Mutations in an antibody Fv designed against FliT

The target is FliT from Chitinimonas taiwanensis: MAYRDLLLSTQELQTLARQEEWDALLEALPRQQAAQQAIEAAAPNLQQMPAEQREVLVDLLQQVEAANKETMTRIAAWRAEVATILDEIDSTRANAQRLHRAYGA

The starting Fv, numbered sequentially along its heavy (H:) and light (L:) chains: VH: EVQLVESGGGLVQPGGSLRLSCAASGYFGDASANNWVRQAPGKGLEWVGMIFPLFDILRYNQKFKDRFTISVDKSKNTLYLQMNSLRAEDTAVYYCARLHFLLSRRIRPYWGQGTLVTVSS VL: DIQMTQSPSSLSASVGDRVTITCRASKTVSNRLAWYQQKPGKAPKLLIYSASSLESGVPSRFSGSGSGTDFTLTISSLQPEDFATYYCQQYRSFPWTFGQGTKVEIK

In silico complex, binder last:
Amino acid sequence: MAYRDLLLSTQELQTLARQEEWDALLEALPRQQAAQQAIEAAAPNLQQMPAEQREVLVDLLQQVEAANKETMTRIAAWRAEVATILDEIDSTRANAQRLHRAYGA
Amino acid sequence: EVQLVESGGGLVQPGGSLRLSCAASGYFGDASANNWVRQAPGKGLEWVGMIFPLFDILRYNQKFKDRFTISVDKSKNTLYLQMNSLRAEDTAVYYCARLHFLLSRRIRPYWGQGTLVTVSS
Amino acid sequence: DIQMTQSPSSLSASVGDRVTITCRASKTVSNRLAWYQQKPGKAPKLLIYSASSLESGVPSRFSGSGSGTDFTLTISSLQPEDFATYYCQQYRSFPWTFGQGTKVEIK
Repeated sequence: MAYRDLLLSTQELQTLARQEEWDALLEALPRQQAAQQAIEAAAPNLQQMPAEQREVLVDLLQQVEAANKETMTRIAAWRAEVATILDEIDSTRANAQRLHRAYGA
Repeated sequence: EVQLVESGGGLVQPGGSLRLSCAASGYFGDASANNWVRQAPGKGLEWVGMIFPLFDILRYNQKFKDRFTISVDKSKNTLYLQMNSLRAEDTAVYYCARLHFLLSRRIRPYWGQGTLVTVSS
Repeated sequence: DIQMTQSPSSLSASVGDRVTITCRASKTVSNRLAWYQQKPGKAPKLLIYSASSLESGVPSRFSGSGSGTDFTLTISSLQPEDFATYYCQQYRSFPWTFGQGTKVEIK
């Protein structure tokens, strides 16, 4: 349950980043964060899962990793473009921390 | 697909104050440049200032810095322009404009239809 | 502040004419220059961004050129619906500034 919520919310963020819908992306971040927190609360042990279930979950997590990496790349590119236009964007790093904590940038 | 509607314009005496509102449909503009632009009757466009909430940027045309204040209320999805010490030359249609910054130096503006402020005795 | 100077301030032209409007910046704006069309009683409409890139849905008779300080908006074959005032706007540095506008009247 929580792993599928993580994949879906991650794919939502990736889609929004591809569309350059940055306001919508910020509003979607809490869904991904909630899915991450739910996985941590459940504390699943991958080594104790049946091999078939573990294989499906590993594939899902690889999809999450790939989608997050693309999203991070697009956020970094967008942040750089905004900084170029506005000249002052680098001085506001504290407010960009939401994106940085989620994806680094 | 953002729709912006300004309100709060009207007739005010010199020295008076008004607060203009810009209500937005859809998402709040945290990752957007949220601007006020004015146009005096028969004249051109003049940038008043903007707020970009995600990066904590607030900038004014220095002409207005001490009399005009831009703010947002996220809970109401609304941008504000507080105008104090109004003068006859502040008579204008006031537009709100949300600018999305996109890659390749593209800007995508969404404009409201404007609200008229008349400063007259 | 970067001053944007448009020329001419107004013009009259016939349907089918080629119309050219110029915009000069007091300092380089690189290619961070937009052109807007505004009809009476309406908000401005973006035509050109990045000096020469045509916005989606804008007719191909509109084109922009230039870089640095000198920019041109061209309407290759003026149509009756092109009656409007045109503004250039630089978005290179604060404060963002507009040209004074060019009113295009159809004869």

All structures and binding outcomes here are predictions, and none comes from an experiment.

Step 1. H:L54A/H:F55L changes two CDR-H2 residues that rest against the target's W78 and V82, respectively (target residues carry no prefix). The predicted outcome is a large loss of target engagement. H:A54 makes no lasting contact and H:L55 only grazes L86 and R98, suggesting that the smaller side chains leave this hydrophobic patch poorly covered.

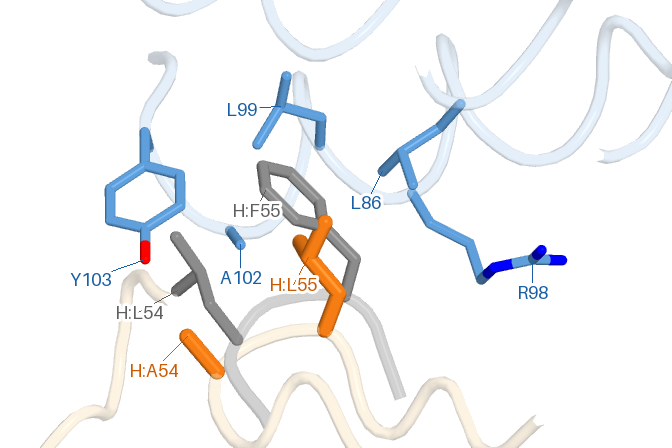
H:L54A/H:F55L near target L86, R98 and L99, with old side chains gray (overlaid on the new pose), new ones orange and target residues blue. Dashes in these pictures mark polar contacts in a single prediction; a bond that most other predictions lack is treated as absent in the text.

Step 2. H:F28N/H:S32F/L:S93K alters H:F28, whose backbone hydrogen-bonds to E27, H:S32, which hydrogen-bonds to D23, and L:S93, which has no stable contact. Given these mutations, the binder is expected to bind far worse. It has no reliable placement on the target, so the cause is unclear, though phenylalanine cannot replace serine's hydroxyl bond.

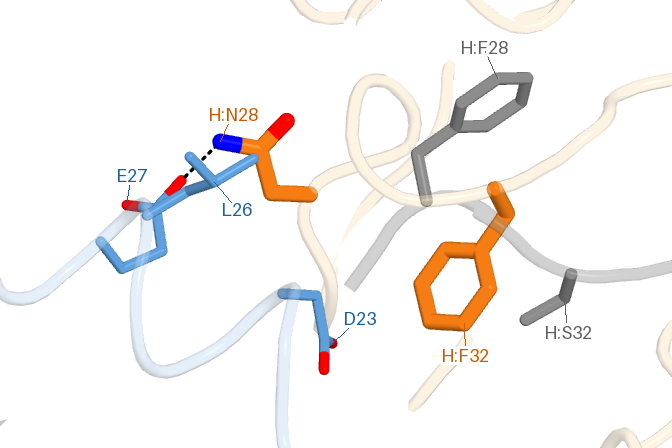
H:F28N/H:S32F with target D23, L26 and E27.

Step 3. H:L102T/L:R92L/L:S93L replaces a CDR-H3 leucine lying against E20 and two CDR-L3 residues without steady contacts. The bottom line is much poorer predicted binding. H:T102 still meets E20, L:L92 brushes E88 and I89, and L:L93 leans on I89, while H:F28 loses its bond to E27. These modest changes do not explain so large a drop.

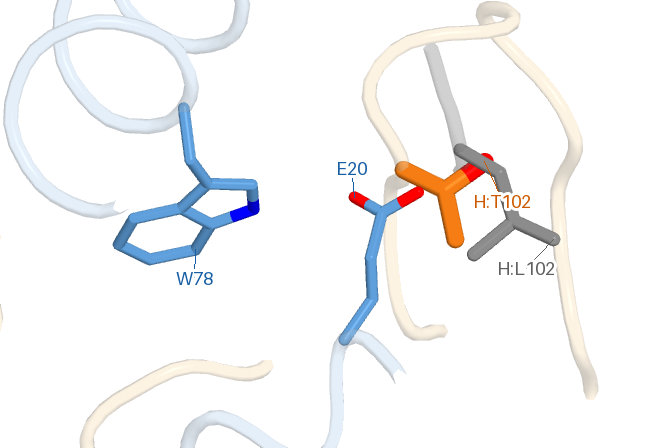
H:L102T with target E20 and W78.

Step 4. H:F55I/L:F94H removes one ring that touches V82 and another with no regular partner. Introduce the pair and the model gives a steep decline in binding. The pose is uncertain, but H:F55 is the only established contact changed, which hints that its ring matters.

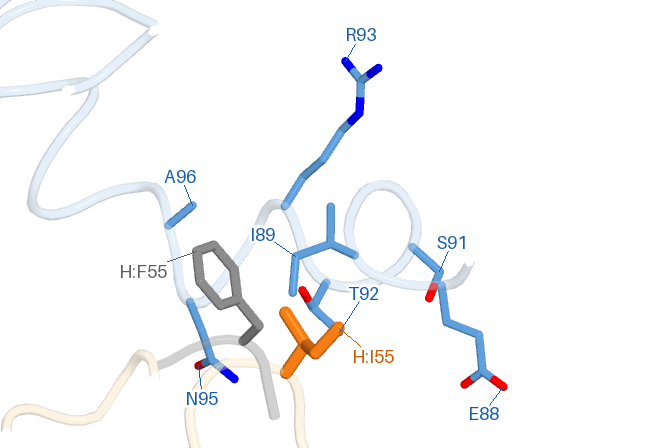
H:F55I overlaid on the parent's pose, near target E88, T92 and N95.

Step 5. H:F52S/H:L103T changes H:F52, which covers V82 and L86, and H:L103, which lies against E20 and E81 and bonds to E20 through its backbone. This is expected to weaken the complex greatly. No dependable pose emerges; small polar side chains plausibly give up too much nonpolar surface.

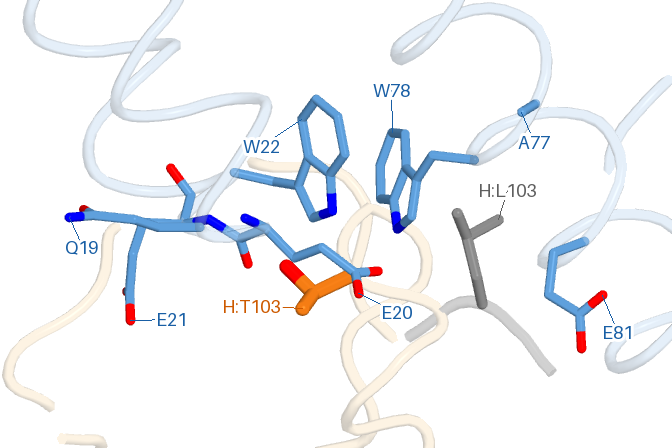
H:L103T overlaid on the parent's pose, near target E20, A77 and E81.

Step 6. H:S32G/H:R105F changes the serine bonded to D23 and an arginine whose backbone bonds to E81. Carrying both mutations, the Fv is predicted to be a far weaker binder than the parent sequence. Its placement is unresolved, and the lost hydroxyl and added ring cannot be judged separately.

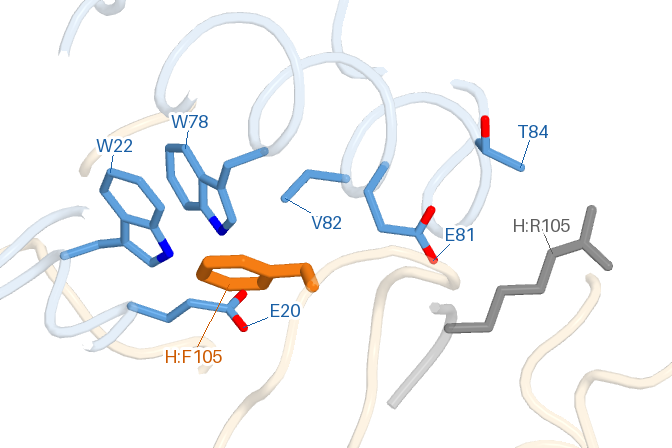
H:R105F overlaid on the parent's pose, near target E81 and T84.

Step 7. H:D30A/H:F55I/L:F94L changes H:D30, backbone-bonded to D23, along with H:F55 on V82 and the unengaged L:F94. The computed outcome for engagement is a loss. The pose shifts: H:A30 keeps its bond, H:I55 moves to L86, L:L94 meets I89 with a backbone bond, and H:L102 gains V82 and I85. However, H:F52 leaves L86, and H:F101 loses V82 and its bond to W78. The new contacts apparently do not make up for the displaced rings.

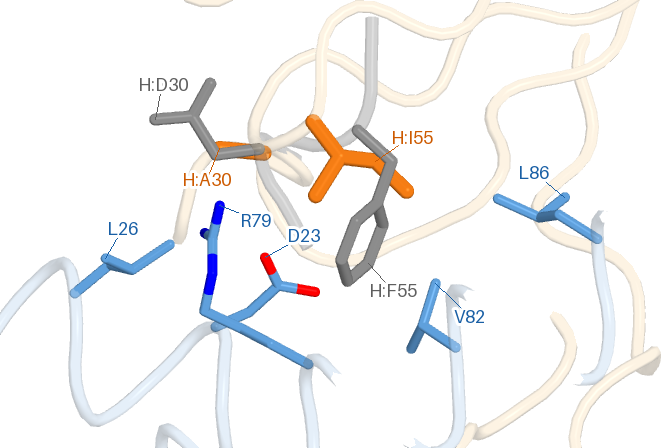
H:D30A/H:F55I with target D23, V82 and L86, the parent overlaid on the new pose.

Step 8. H:A31Y/H:L54Y/H:F101K changes three residues around W78. H:A31 nestles against W22, D23 and W78 and backbone-bonds to D23, H:L54 touches W78, and H:F101 backbone-bonds to W78 while covering V82, I85 and L86. With these mutations, binding is expected to be far worse. No trustworthy pose results; crowding by the tyrosines and a charge on the hydrophobic patch are both plausible causes.

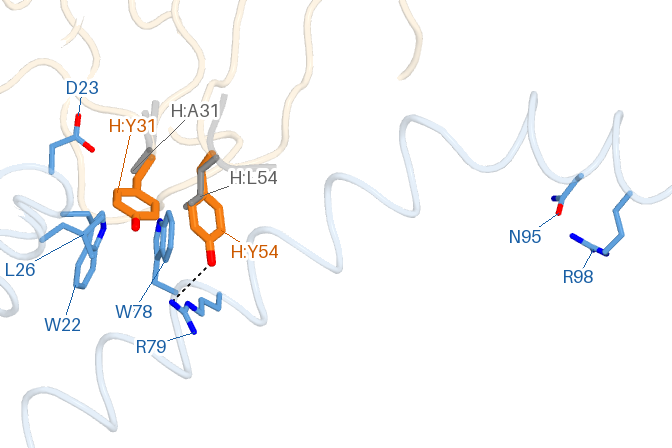
H:A31Y/H:L54Y with target W22, D23, L26 and W78.

Step 9. H:H100Y/H:R105G/L:R92N replaces a histidine grazing D23, the arginine backbone-bonded to E81, and an arginine without steady contact. The bottom line is improved predicted binding, and this becomes the parent sequence. H:Y100 sits against D23 and hydrogen-bonds to it, H:G105 keeps the E81 bond, and L:N92 brushes I85, E88 and I89. The H:F28 bond to E27 and H:S32 bond to D23 disappear. Tyrosine's reach toward the carboxylate may help, but no mutation is tested alone.

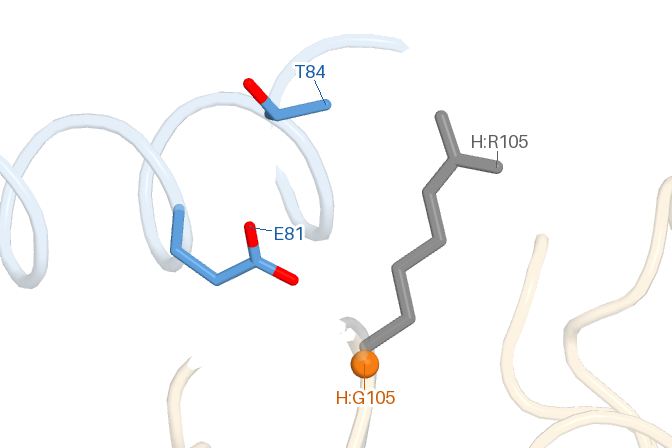
H:R105G with target E81 and T84.

Step 10. H:G29L/L:R32T/L:N92D alters H:G29, which skims D23, L:R32, salt-bridged to E88, and the lightly engaged L:N92. Introduce these and predicted binding declines sharply. H:L29 has no stable partner, L:T32 grazes I85, and L:D92 grazes I85 and D87. H:Y27 loses D23, A24 and E27, although H:F28 gains D23 and H:Y100 bonds to the E20 and W22 backbones. Likely costs are a rearranged CDR-H1, the lost salt bridge and an acid placed near acids.

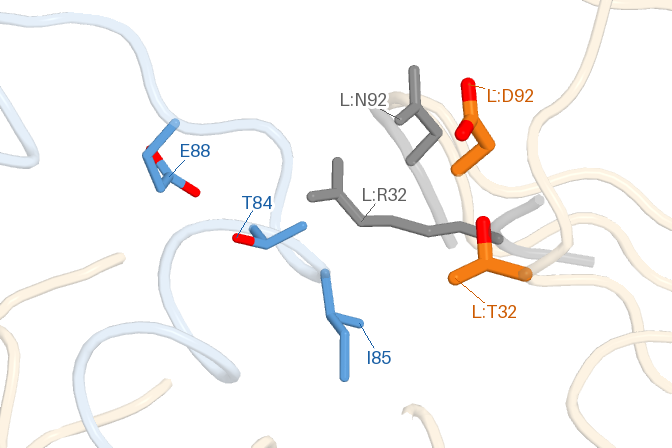
L:R32T/L:N92D with target T84, I85 and E88.

Step 11. H:F28L/H:R59G/L:S93G changes H:F28, now just brushing D23 and E27, H:R59, salt-bridged to D90, and L:S93, grazing I89. This is expected to leave the complex about as strong, so the parent sequence stays. H:L28 backbone-bonds to E27, H:G59 loses contact, L:G93 still grazes I89, and H:F55 gains A83. The salt bridge is either dispensable or offset by those gains.

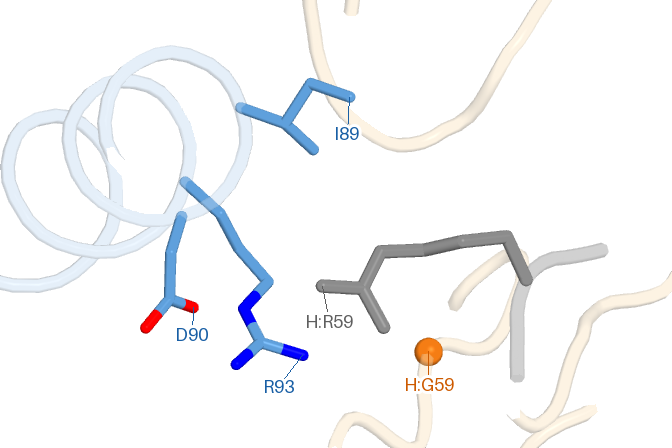
H:R59G with target I89, D90 and R93.

Step 12. H:G29L/H:D30R/H:F55Y changes two residues beside D23, the second backbone-bonded to it, and the ring now spanning W78, R79 and V82. The variant is modelled as a far weaker binder than the parent sequence. With no credible pose, the cause is open, though it shares H:G29L with step 10.

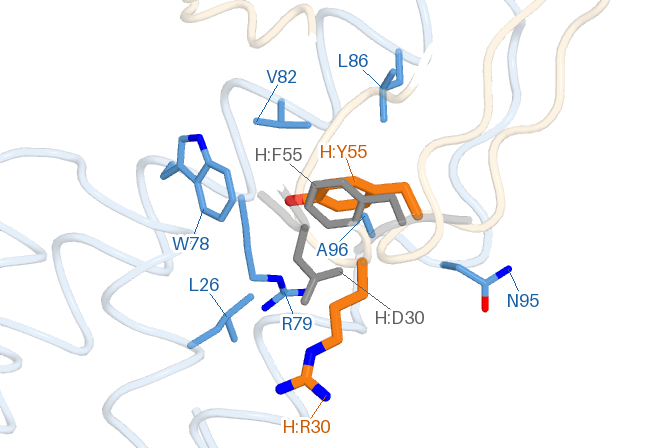
H:D30R/H:F55Y with target L26, W78, R79 and V82.

Step 13. H:G29S/H:S32N replaces two residues in slight contact with D23. The predicted outcome for engagement is a large loss. H:S29 still skims D23, H:N32 hydrogen-bonds to it, H:L54 backbone-bonds to N95 and H:F55 gains T92. Meanwhile H:D30 loses its D23 bond and H:R108 its salt bridge with E21. The loop may need glycine at H:29 to hold its shape.

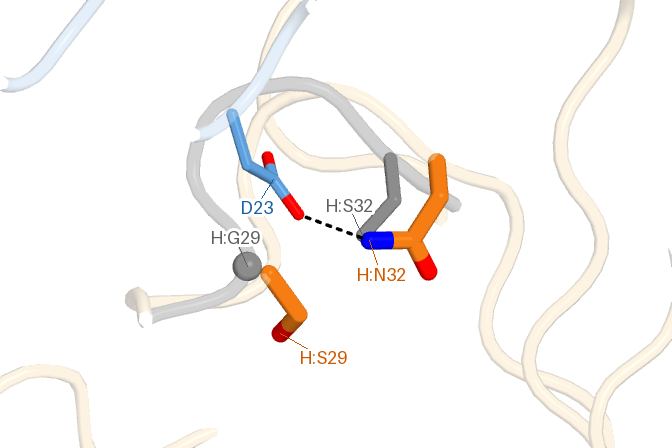
H:G29S/H:S32N with target D23.

Step 14. H:D30G/H:I57V changes the aspartate backbone-bonded to D23 and an isoleucine that only brushes L86. Given this pair, the binder is predicted to bind better, and it becomes the parent sequence. H:G30 keeps the bond, and H:V57 settles against L86 and E88. Removing a negative charge near D23 could help, as could valine's fit. Charge removal does not guarantee a gain, since the variants with alanine or arginine at H:30 rank lower than their parents.

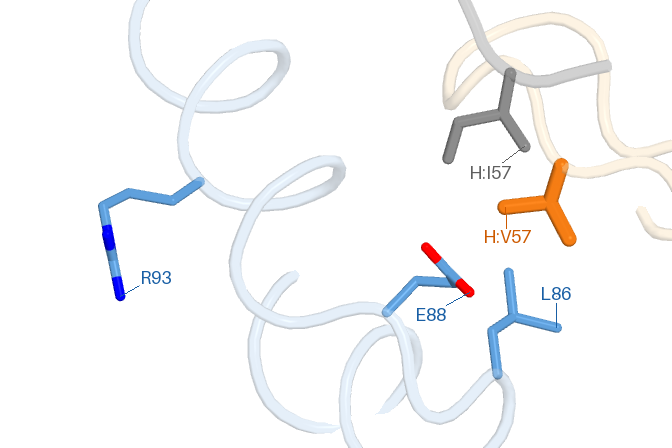
H:I57V with target L86, E88 and R93.

Step 15. H:L54A/H:L102G trims one leucine touching L26 and W78 and another touching E20. The bottom line is much poorer predicted binding. H:A54 again loses contact, H:G102 merely grazes E20 and E81, and H:L103 no longer rests on E20. Lost side-chain packing in both loops is the likely reason.

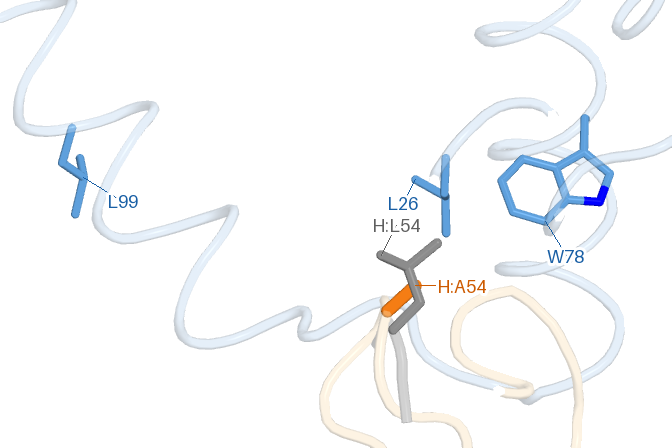
H:L54A with target L26, W78 and L99.

Step 16. H:A31L/H:F55K/H:L103S changes H:A31, tucked against W22, D23 and W78, H:F55, now covering W78, R79, V82, T92 and N95, and H:L103, lying on E20 and A77. Their backbones bond to D23, N95 and E20, respectively. Introduce these and modelled binding falls steeply. In a shifted pose, H:L31 retains only W78, H:K55 meets only L86, and H:L54 and H:V57 lose L26 and E88, respectively. H:S103 and H:R108 bond to E20, H:R59 switches its salt bridge from E88 to D90, and L:R32 pairs with E88. These polar gains seem unable to replace the close packing.

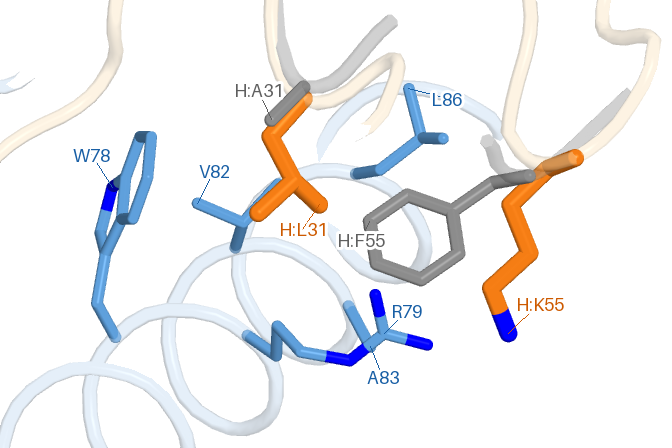
H:A31L/H:F55K with target W78, V82 and L86, the parent overlaid on the new pose.

Step 17. H:F55Y/L:Y91P/L:F94Y changes the broadly engaged H:F55, a tyrosine grazing I85, and a phenylalanine now resting on L86. This is expected to weaken the complex. Both light-chain contacts persist. H:Y55 keeps V82 and N95, backbone bond included, and gains L86, but loses W78, R79 and T92. The hydroxyl may displace the ring, though proline could also strain CDR-L3.

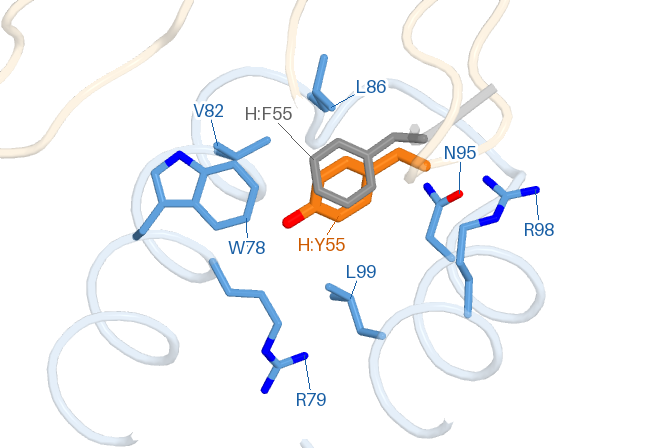
H:F55Y with target W78, R79, V82 and N95.

The best design comes from step 14 and carries H:D30G/H:I57V/H:H100Y/H:R105G/L:R92N. It has a confidently modelled interface and is predicted to bind far better than the start.

Its sequence: VH: EVQLVESGGGLVQPGGSLRLSCAASGYFGGASANNWVRQAPGKGLEWVGMIFPLFDVLRYNQKFKDRFTISVDKSKNTLYLQMNSLRAEDTAVYYCARLYFLLSGRIRPYWGQGTLVTVSS VL: DIQMTQSPSSLSASVGDRVTITCRASKTVSNRLAWYQQKPGKAPKLLIYSASSLESGVPSRFSGSGSGTDFTLTISSLQPEDFATYYCQQYNSFPWTFGQGTKVEIK

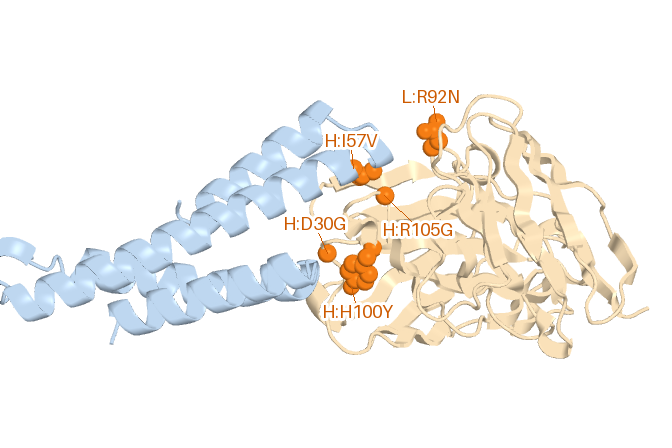
The whole final complex, with FliT pale blue, the binder pale orange and side chains that differ from the start as orange spheres.

The predictions favor hydrophobic coverage of the target's W78, V82, I85 and L86, supplied by phenylalanines at H:52, H:55, H:101 and L:94, leucine at H:54 and valine at H:57. Every variant replacing H:F55 fares worse, even with tyrosine, although always alongside other mutations.

Around the target's D23, the predictions favor small residues at H:29 through H:32, backbone bonds from H:G30 and H:A31, and tyrosines at H:27 and H:100. Leucines at H:102 and H:103 cover E20, while glycine at H:105 suffices for the backbone bond to E81. Arginines at H:59 and L:32 can pair with the acidic edge around E88, though the first appears replaceable.

The predictions disfavor shrinking the contact leucines, adding polarity to the hydrophobic patch, enlarging H:G29 or H:A31, and trading established packing for extra hydrogen bonds or salt bridges. Because every step combines mutations, these single-position preferences remain inferences.